# Editing a minibinder against an actinomycete polyketide cyclase

The starting design was a 94-residue minibinder that rested its second and third helices and nearby loops against an aromatic-rich surface of a polyketide cyclase from Actinomycetes. All structures and binding outcomes described here were computer predictions, not measurements.

Target sequence: MSATPLAEETGHVDRAPAEVRRALVAMFSDGYLKVEERDDLVAVQGGWWYRGEYRLAPEGDGTRITHRVLNVAPRGRWAVPLANRFFVGFRERTREGFAGTLRALSR

Starting binder sequence: GKKPYQSLKKNKKAKKKLKDLGFSEDQIDAFLDGLEDLYEKQDFVYGVKYDEDDDSIEIYMKKPKNINILKQDFPGFEIEELDDDTVRLRFRLN

In silico complex, binder last:
Amino acid sequence: MSATPLAEETGHVDRAPAEVRRALVAMFSDGYLKVEERDDLVAVQGGWWYRGEYRLAPEGDGTRITHRVLNVAPRGRWAVPLANRFFVGFRERTREGFAGTLRALSR
Amino acid sequence: GKKPYQSLKKNKKAKKKLKDLGFSEDQIDAFLDGLEDLYEKQDFVYGVKYDEDDDSIEIYMKKPKNINILKQDFPGFEIEELDDDTVRLRFRLN
């Protein structure tokens, strides 16, 4: 909320928000990632700079999901290598990953 | 075990290759500091090394259920699944 996201995607699944929240937590609970859960939010914290947020809101009989990616690295030193060579295409990779998440949630 | 991270920061060949790729000295220091923090602080990281034969920096770590997160958390690294529990992330220097 307070930071500009590096990427933002929005989608919909035909499942109730509580079901979506539980499915996301199960999907990301693998011992590697730090998963945070609130009534309307599932957040995934990577091991380096990455924070992925999945904000949930009722939409019709289903759920609107807003996926935001934030940089949470301490004090910015990481960003220089990431921005220089391979950050190109990051938004497309985020879109593709989110599409895969929506497909997994919609089965 | 884990190897001491200081060997990467003192590895002149790896640093020269990062410089040849267009990274400044500050960027190289930040990159190697980030790898050191990852290795020292994250239990899911099994090892970090410079592989002179493959000319790459490699991270060995626990495989997550959603491998797409690694594509975002480690941009520029190639991802190889080694077994049911382990992936190798490779940052090529050539």
């Amino acid at each position: 909320m307070s930071a500009t996201p590096l990427a933002e995607e929005t989608g919909h699944v035909d499942r109730a928000p509580a079901e979506v929240r539980r499915a996301l937590v199960a999907m990301f609970s693998d011992g590697y990632l730090k998963v945070e859960e609130r009534d309307d939010l599932v957040a995934v914290q990577g091991g380096w700079w990455y924070r992925g947020e999945y904000r949930l809101a009722p939409e019709g009989d289903g759920t609107r999901i807003t996926h935001r990616v934030l940089n949470v690295a301490p004090r910015g030193r990481w960003a220089v290598p990431l921005a220089n060579r391979f950050f190109v295409g990051f938004r497309e990779r985020t879109r593709e990953g989110f599409a895969g998440t929506l497909r997994a949630l919609s089965r | 075990g884990k190897k001491p991270y200081q060997s990467l920061k003192k590895n002149k060949k790896a640093k020269k290759k990062l410089k040849d790729l267009g990274f400044s000295e500050d960027q190289i220091d930040a990159f190697l500091d980030g790898l050191e923090d990852l290795y020292e602080k994250q239990d899911f990281v099994y090892g970090v090394k410079y592989d002179e034969d493959d000319d790459s920096i490699e991270i060995y770590m626990k495989k997550p259920k959603n491998i797409n997160i690694l594509k975002q958390d480690f941009p520029g690294f190639e991802i190889e699944e080694l077994d049911d529990d382990t992936v190798r992330l490779r940052f090529r220097l050539n």

Binder F44, M61, P64, I69 and L70 gathered around target Y32, while binder F31, F74 and F77 met target W48. From helix 3, binder Q72 hydrogen-bonded to target Y50, and binder D73 bonded to target Y32 and to the target backbone from G47 to Y50. Binder F23 lay against target N84 and R85.

Each mutant was made from, and compared with, the best design so far, called the reference. Edits were carried forward only when predicted binding improved.

## F31->L

The edit F31->L left predicted affinity about the same. In helix 2, the smaller leucine kept the phenylalanine's contact with target W48 and also reached target L82. This suggested that an aliphatic side chain could cover the tryptophan about as well as a ring. The starting design remained the reference.

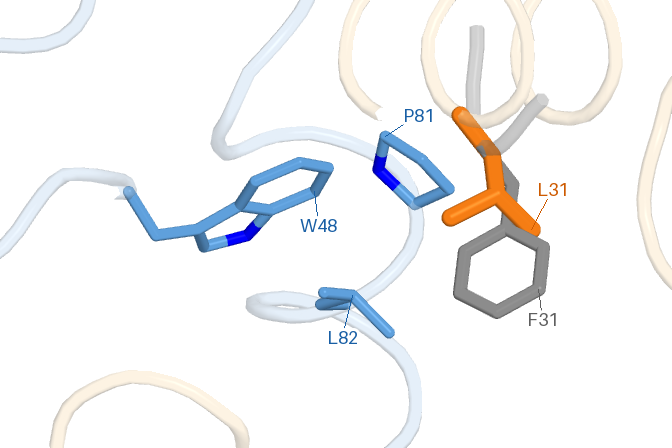
F31->L beside target W48, P81 and L82, with the old side chain in gray, the new one in orange and target residues in blue. Each close-up shows one of several predicted models, with close polar atoms joined by dashes; the text goes by what most predictions agree on, which may be fewer bonds.

## D73->H + G76->L

Together, D73->H + G76->L were predicted to diminish binding. Binder D73 had made a network of hydrogen bonds, and binder G76 had only grazed target F86. The mutant could not be placed reliably on the target, so its new contacts were unknown. Both edits added bulk and might have crowded the interface, but neither could be blamed alone.

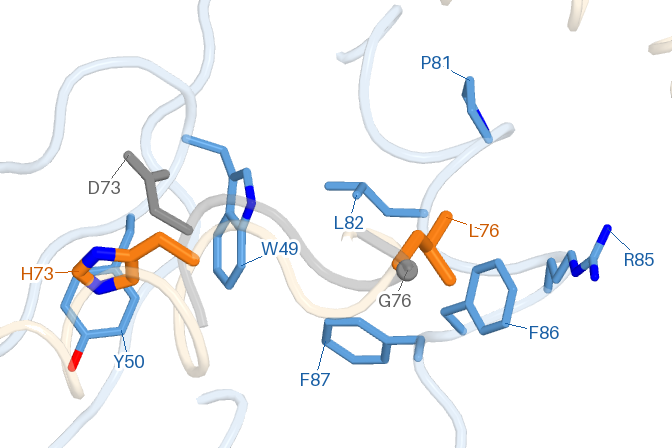
D73->H + G76->L laid onto the earlier design's pose, near target W49, Y50, R85, F86 and F87.

## F23->Y

With F23->Y, predicted binding was essentially unchanged. The added hydroxyl made this loop residue more polar, and its ring exchanged target N84 and R85 for target V80. Elsewhere, binder D37 gained a salt bridge to target R77, while binder Q72 lost its bond to target Y50. The gains and losses may have balanced.

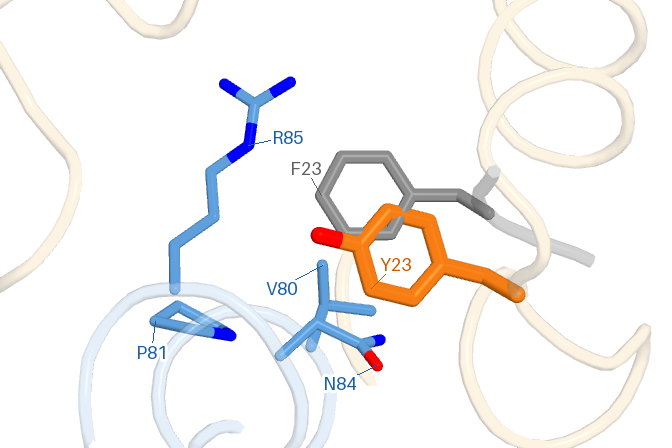
F23->Y with target V80, P81, N84 and R85.

## L21->D + A30->E

The pair L21->D + A30->E had little effect on predicted affinity. In helix 1, leucine had brushed target R85, whereas aspartate found no lasting partner despite its complementary charge. In helix 2, glutamate reached target G76, where alanine had made no stable contact. Neither acid formed a salt bridge with the target, and neither was kept.

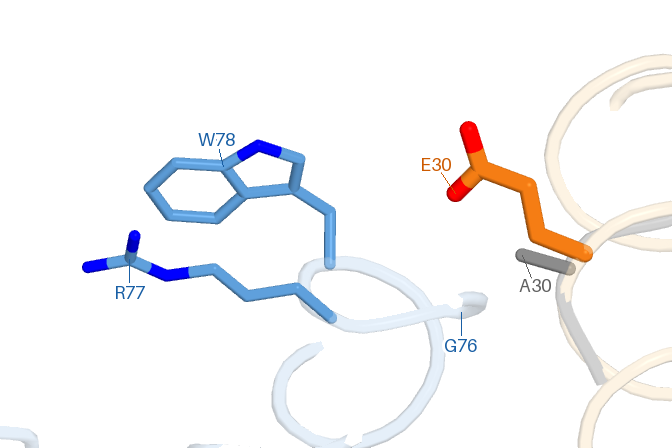
A30->E near target G76, R77 and W78, with the old binder laid onto the new pose.

## L21->M

The edit L21->M was predicted to boost binding. The leucine's faint contact with target R85 gave way to a hydrogen bond from the methionine's backbone. Binder L35 and L38 also settled against target W48, and binder Q72 switched its hydrogen bond from target Y50 to T94. Because the bond at position 21 used the main chain, the flexible methionine probably helped indirectly, by adjusting how the binder sat. This mutant became the reference.

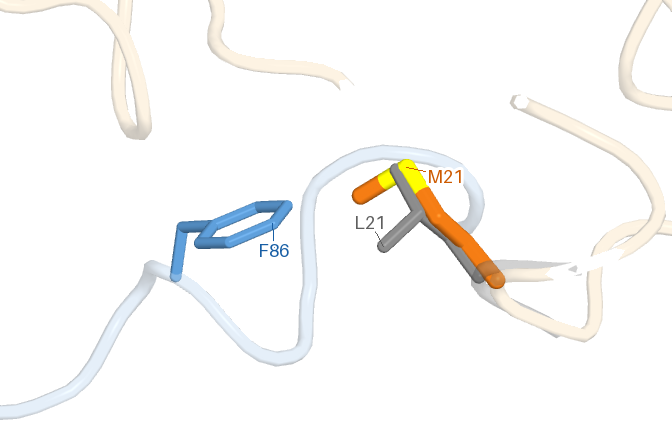
L21->M and target F86, with the old binder laid onto the new pose.

## Q42->D + D73->V

Predicted affinity increased with Q42->D + D73->V. Binder Q42 had only skimmed target G47, but the aspartate lay against target Y32 and hydrogen-bonded to it. Valine at 73 gave up the old side-chain hydrogen bonds, kept the backbone bond to target W49, and nestled against target L33 and Y50. The binder shifted, bringing its F74 to target Y32 and breaking the bond between its M21 and target R85.

Burying a carboxylate means stripping away its water, so a small hydrophobic residue may have suited this spot despite making fewer bonds. The two contributions were not separated, however, and both edits entered the reference.

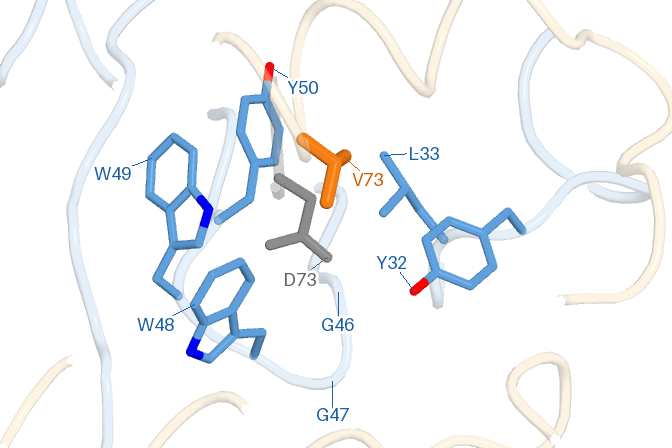
D73->V among target Y32, L33, W48, W49 and Y50.

## G34->A

The edit G34->A made no appreciable difference to predicted binding. The glycine in helix 2 had formed a backbone hydrogen bond to target W48, and alanine made a packing contact with that residue instead. There appeared to be room for a methyl group but no advantage in it, so glycine stayed.

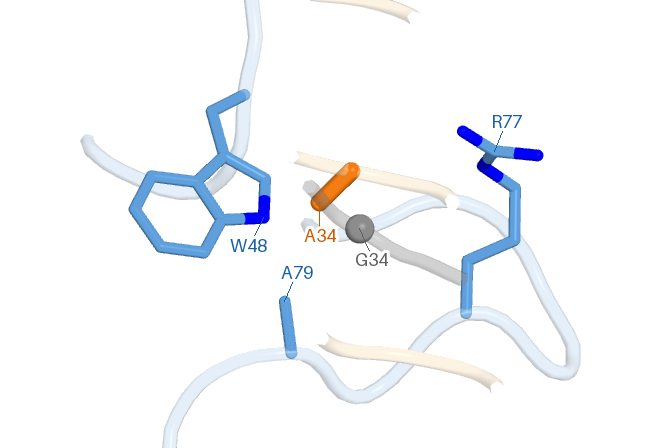
G34->A beside target W48, R77 and A79.

## L70->T + Q72->R

Predicted affinity decreased with L70->T + Q72->R. Threonine preserved the leucine's contact with target Y32 and added a hydrogen bond to target D30. Arginine stayed against target Y50 but exchanged the glutamine's bonds to target T94 and the R93 backbone for bonds to target Y54 and T101. The binder moved, losing contacts with target N84, R85 and F86. Accommodating the long, positive arginine may have been costly, although the more polar threonine could also have contributed.

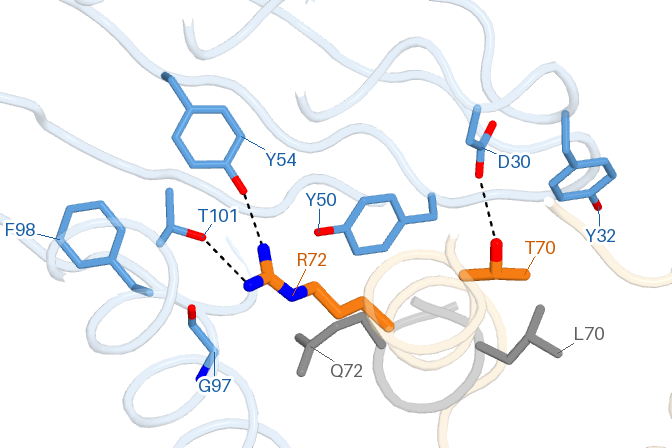
L70->T + Q72->R with target D30, Y32, Y50, Y54 and T101.

## P75->F

The edit P75->F was predicted to diminish binding. Proline had fitted among target W49, F86, F87 and F90, with a backbone hydrogen bond to target R93. Phenylalanine touched target F86, G89, F90 and R93, but lost that bond and the contacts with W49 and F87. The compact, rigid proline probably fitted this aromatic cluster and shaped the binder loop better than a projecting ring could.

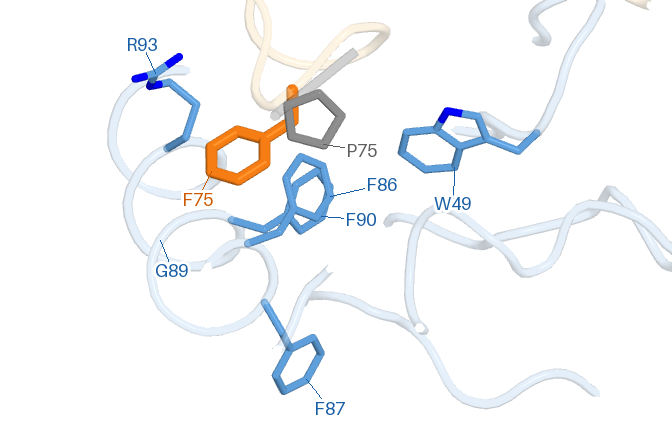
P75->F among target W49, F86, F87, F90 and R93.

## F44->L

With F44->L, predicted affinity decreased. Both side chains touched target Y32, although leucine offered no flat aromatic face to the tyrosine. Elsewhere, binder M21 and N94 lost contacts with target R85. A poorer fit at Y32 was plausible, but the contacts did not settle the cause, and phenylalanine was retained.

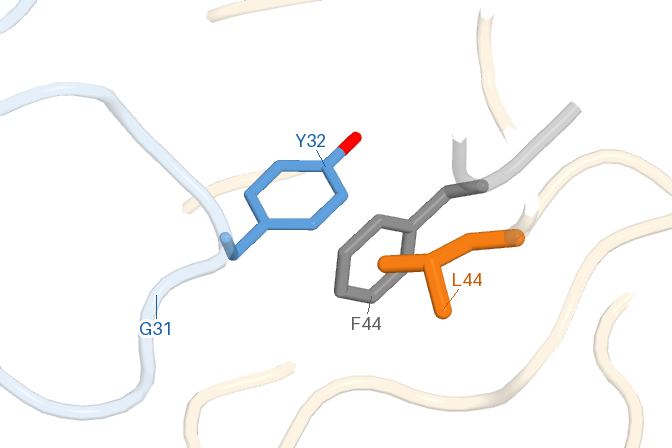
F44->L beside target G31 and Y32.

## M21->L

The reversion M21->L left predicted binding about level. Leucine lay against target R85 as methionine had, and added a backbone hydrogen bond to it. The earlier advantage of methionine thus seemed to depend on context, having faded after the edits at 42 and 73. The reference kept M21.

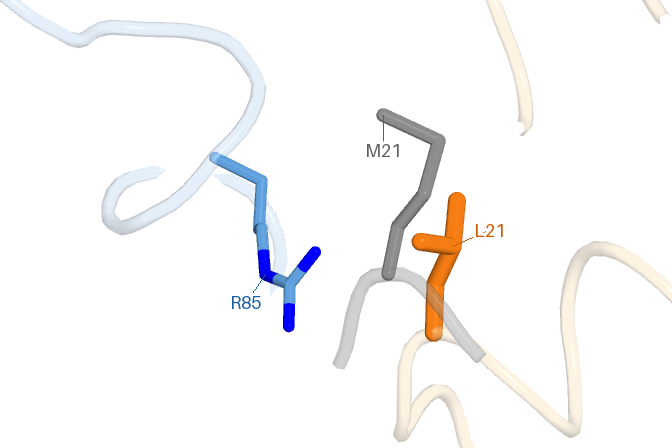
M21->L next to target R85.

## L70->I

Predicted affinity held steady with L70->I. Both isomers rested against target Y32, and the only contact lost was between binder A30 and target W78. This helix 3 position apparently accepted either branching pattern in a hydrophobic side chain of that size.

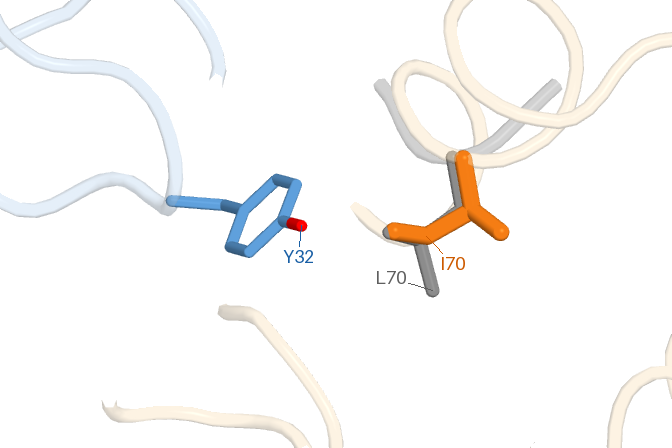
L70->I next to target Y32.

## F31->V + D42->T

The combination F31->V + D42->T was predicted to diminish binding sharply. In the reference, binder F31 touched target W48, W78 and F86, while binder D42 hydrogen-bonded to target Y32. No dependable arrangement emerged for the mutant complex. Valine may have been too short to span those aromatic residues, but the simultaneous edit at 42 left the cause uncertain.

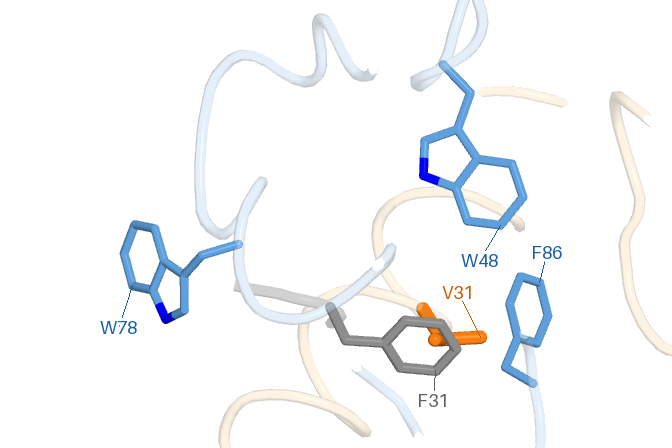
F31->V with target W48, W78 and F86.

## F44->K

The edit F44->K scarcely altered predicted affinity. Lysine kept the contact with target Y32 and added a hydrogen bond to its backbone. Binder K62 also gained a backbone bond to that tyrosine, while binder D42 and F74 lost touch with it. New polar contacts may have compensated for the missing ring in a way that leucine could not. The reference retained F44.

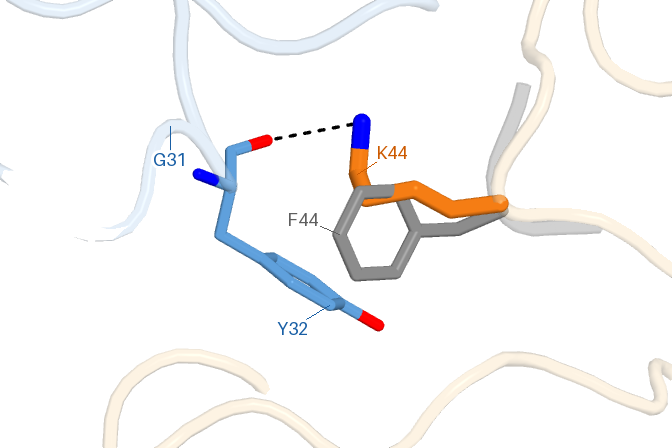
F44->K beside target G31 and Y32.

## Q27->R + D42->R

A decrease in predicted affinity followed Q27->R + D42->R. At 27, contact with target P81 was replaced by a hydrogen bond to target N84. At 42, arginine lost the aspartate's hold on target Y32 and only brushed target G46 and G47. The binder shifted, and its L70 also left Y32. Rearrangement around the tyrosine might have explained the decline, but neither arginine was tested alone.

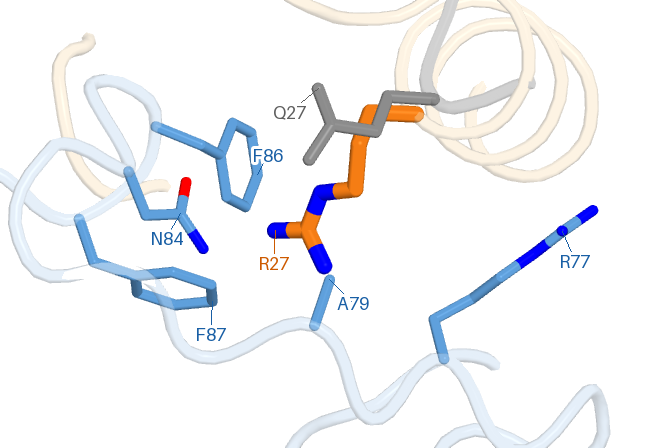
Q27->R near target R77, A79, N84 and F86, with the old binder laid onto the new pose.

## Q72->E

The edit Q72->E was predicted to boost binding greatly. Glutamine had rested against target Y50 and bonded to target T94 and the R93 backbone. Glutamate instead hydrogen-bonded to target Y50, H67 and the F98 backbone, while fitting against target Y50, H67, T94 and G97. Binder F44 gained contacts with target D30 and G31, and binder K65 bonded to the backbone of target A26, although binder D42 and F74 let go of target Y32.

Glutamine and glutamate are nearly the same size, so the gain probably came from chemistry. A carboxylate accepts strong hydrogen bonds, and a tyrosine hydroxyl, a histidine ring and a backbone amide can all donate them. This mutant became the reference.

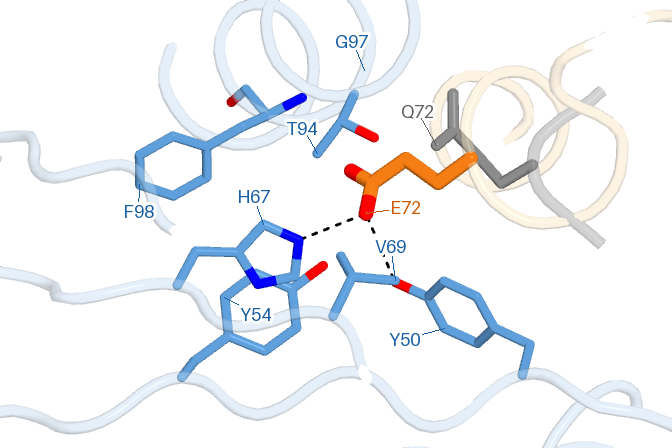
Q72->E among target Y50, H67, T94, G97 and F98.

## I67->K

With I67->K, predicted binding stayed much the same. Although position 67 belonged to helix 3, neither side chain made a lasting contact with the target, which probably explained why a new charge was tolerated. Binder F44 lost its contact with target G31 at no evident cost.

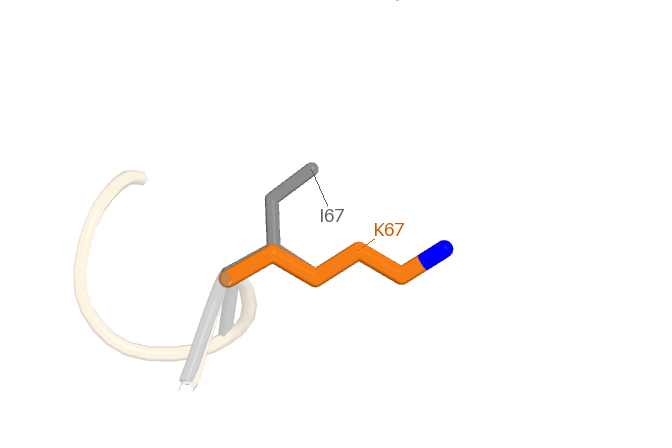
I67->K, with no target residue close enough to be drawn.

## Q6->Y

The edit Q6->Y brought no clear change in predicted affinity. Neither residue engaged the target from this loop near the binder's amino terminus, so the added ring had no partner there. Elsewhere, binder P75 gained a contact with target R93, and binder F31 lost one with target W48.

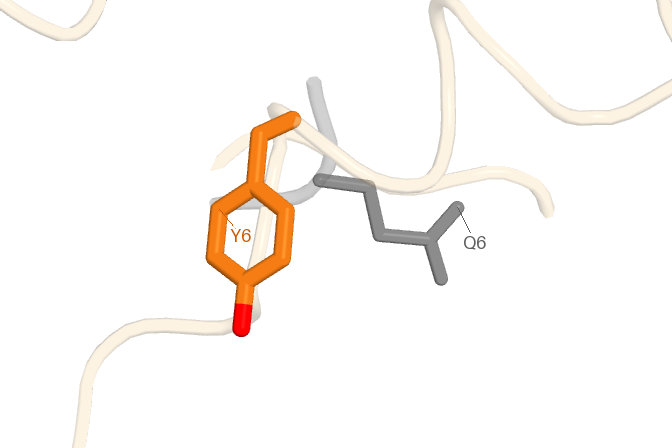
Q6->Y, shown without target residues because none lay nearby.

## S7->N + V45->I

Predicted binding was similar after S7->N + V45->I. Both loop edits enlarged a side chain while preserving its character, and neither position held a stable target contact before or after. Binder L38 replaced binder F31 against target W48, and binder F77 reached target F86. The edits were not carried forward.

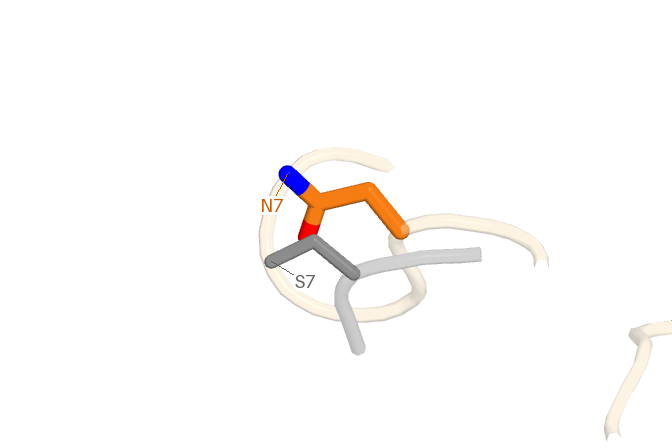
S7->N, with no target residue within drawing range.

## The final design and what the predictions favored

The best design carried L21->M + Q42->D + Q72->E + D73->V. Its predicted binding was far stronger than that of the starting design, and its interface was modelled with confidence.

Final binder sequence: GKKPYQSLKKNKKAKKKLKDMGFSEDQIDAFLDGLEDLYEKDDFVYGVKYDEDDDSIEIYMKKPKNINILKEVFPGFEIEELDDDTVRLRFRLN

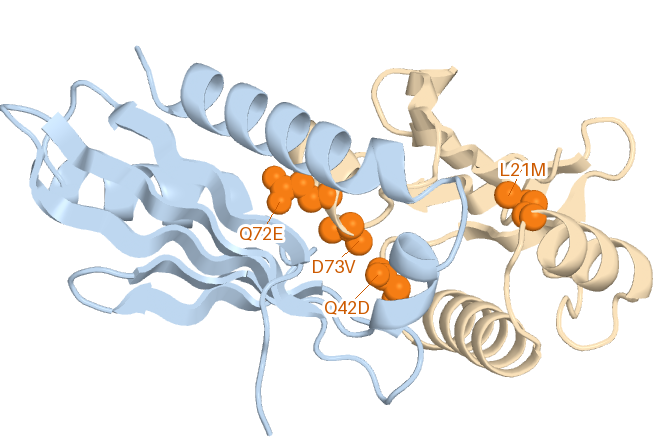
The final complex, with the target in pale blue, the binder in pale orange and the side chains that differ from the start as orange spheres.

Binder helix 3 and its flanking loops carried much of the interface. The predictions most clearly favored glutamate at binder position 72, facing target Y50, H67 and the F98 backbone. They also favored a small hydrophobic valine at 73 against target Y50, tested only alongside aspartate at 42, and a compact proline at 75 against target F90.

Around target Y32, the predictions supported hydrophobic cover from binder M61, P64, I69 and either leucine or isoleucine at 70, with phenylalanine or a hydrogen-bonding lysine at 44. Target W48 was covered by binder F31, L35 and F74, and leucine had served as well as phenylalanine at 31 in the starting design. Near target R85, methionine and leucine at binder position 21 were ultimately comparable.

The predictions disfavored phenylalanine at 75 and leucine at 44. They also disfavored the pairs D73->H + G76->L, L70->T + Q72->R, Q27->R + D42->R and especially F31->V + D42->T. Edits at binder positions 6, 7, 45 and 67, which lacked stable target contacts, offered no predicted gain.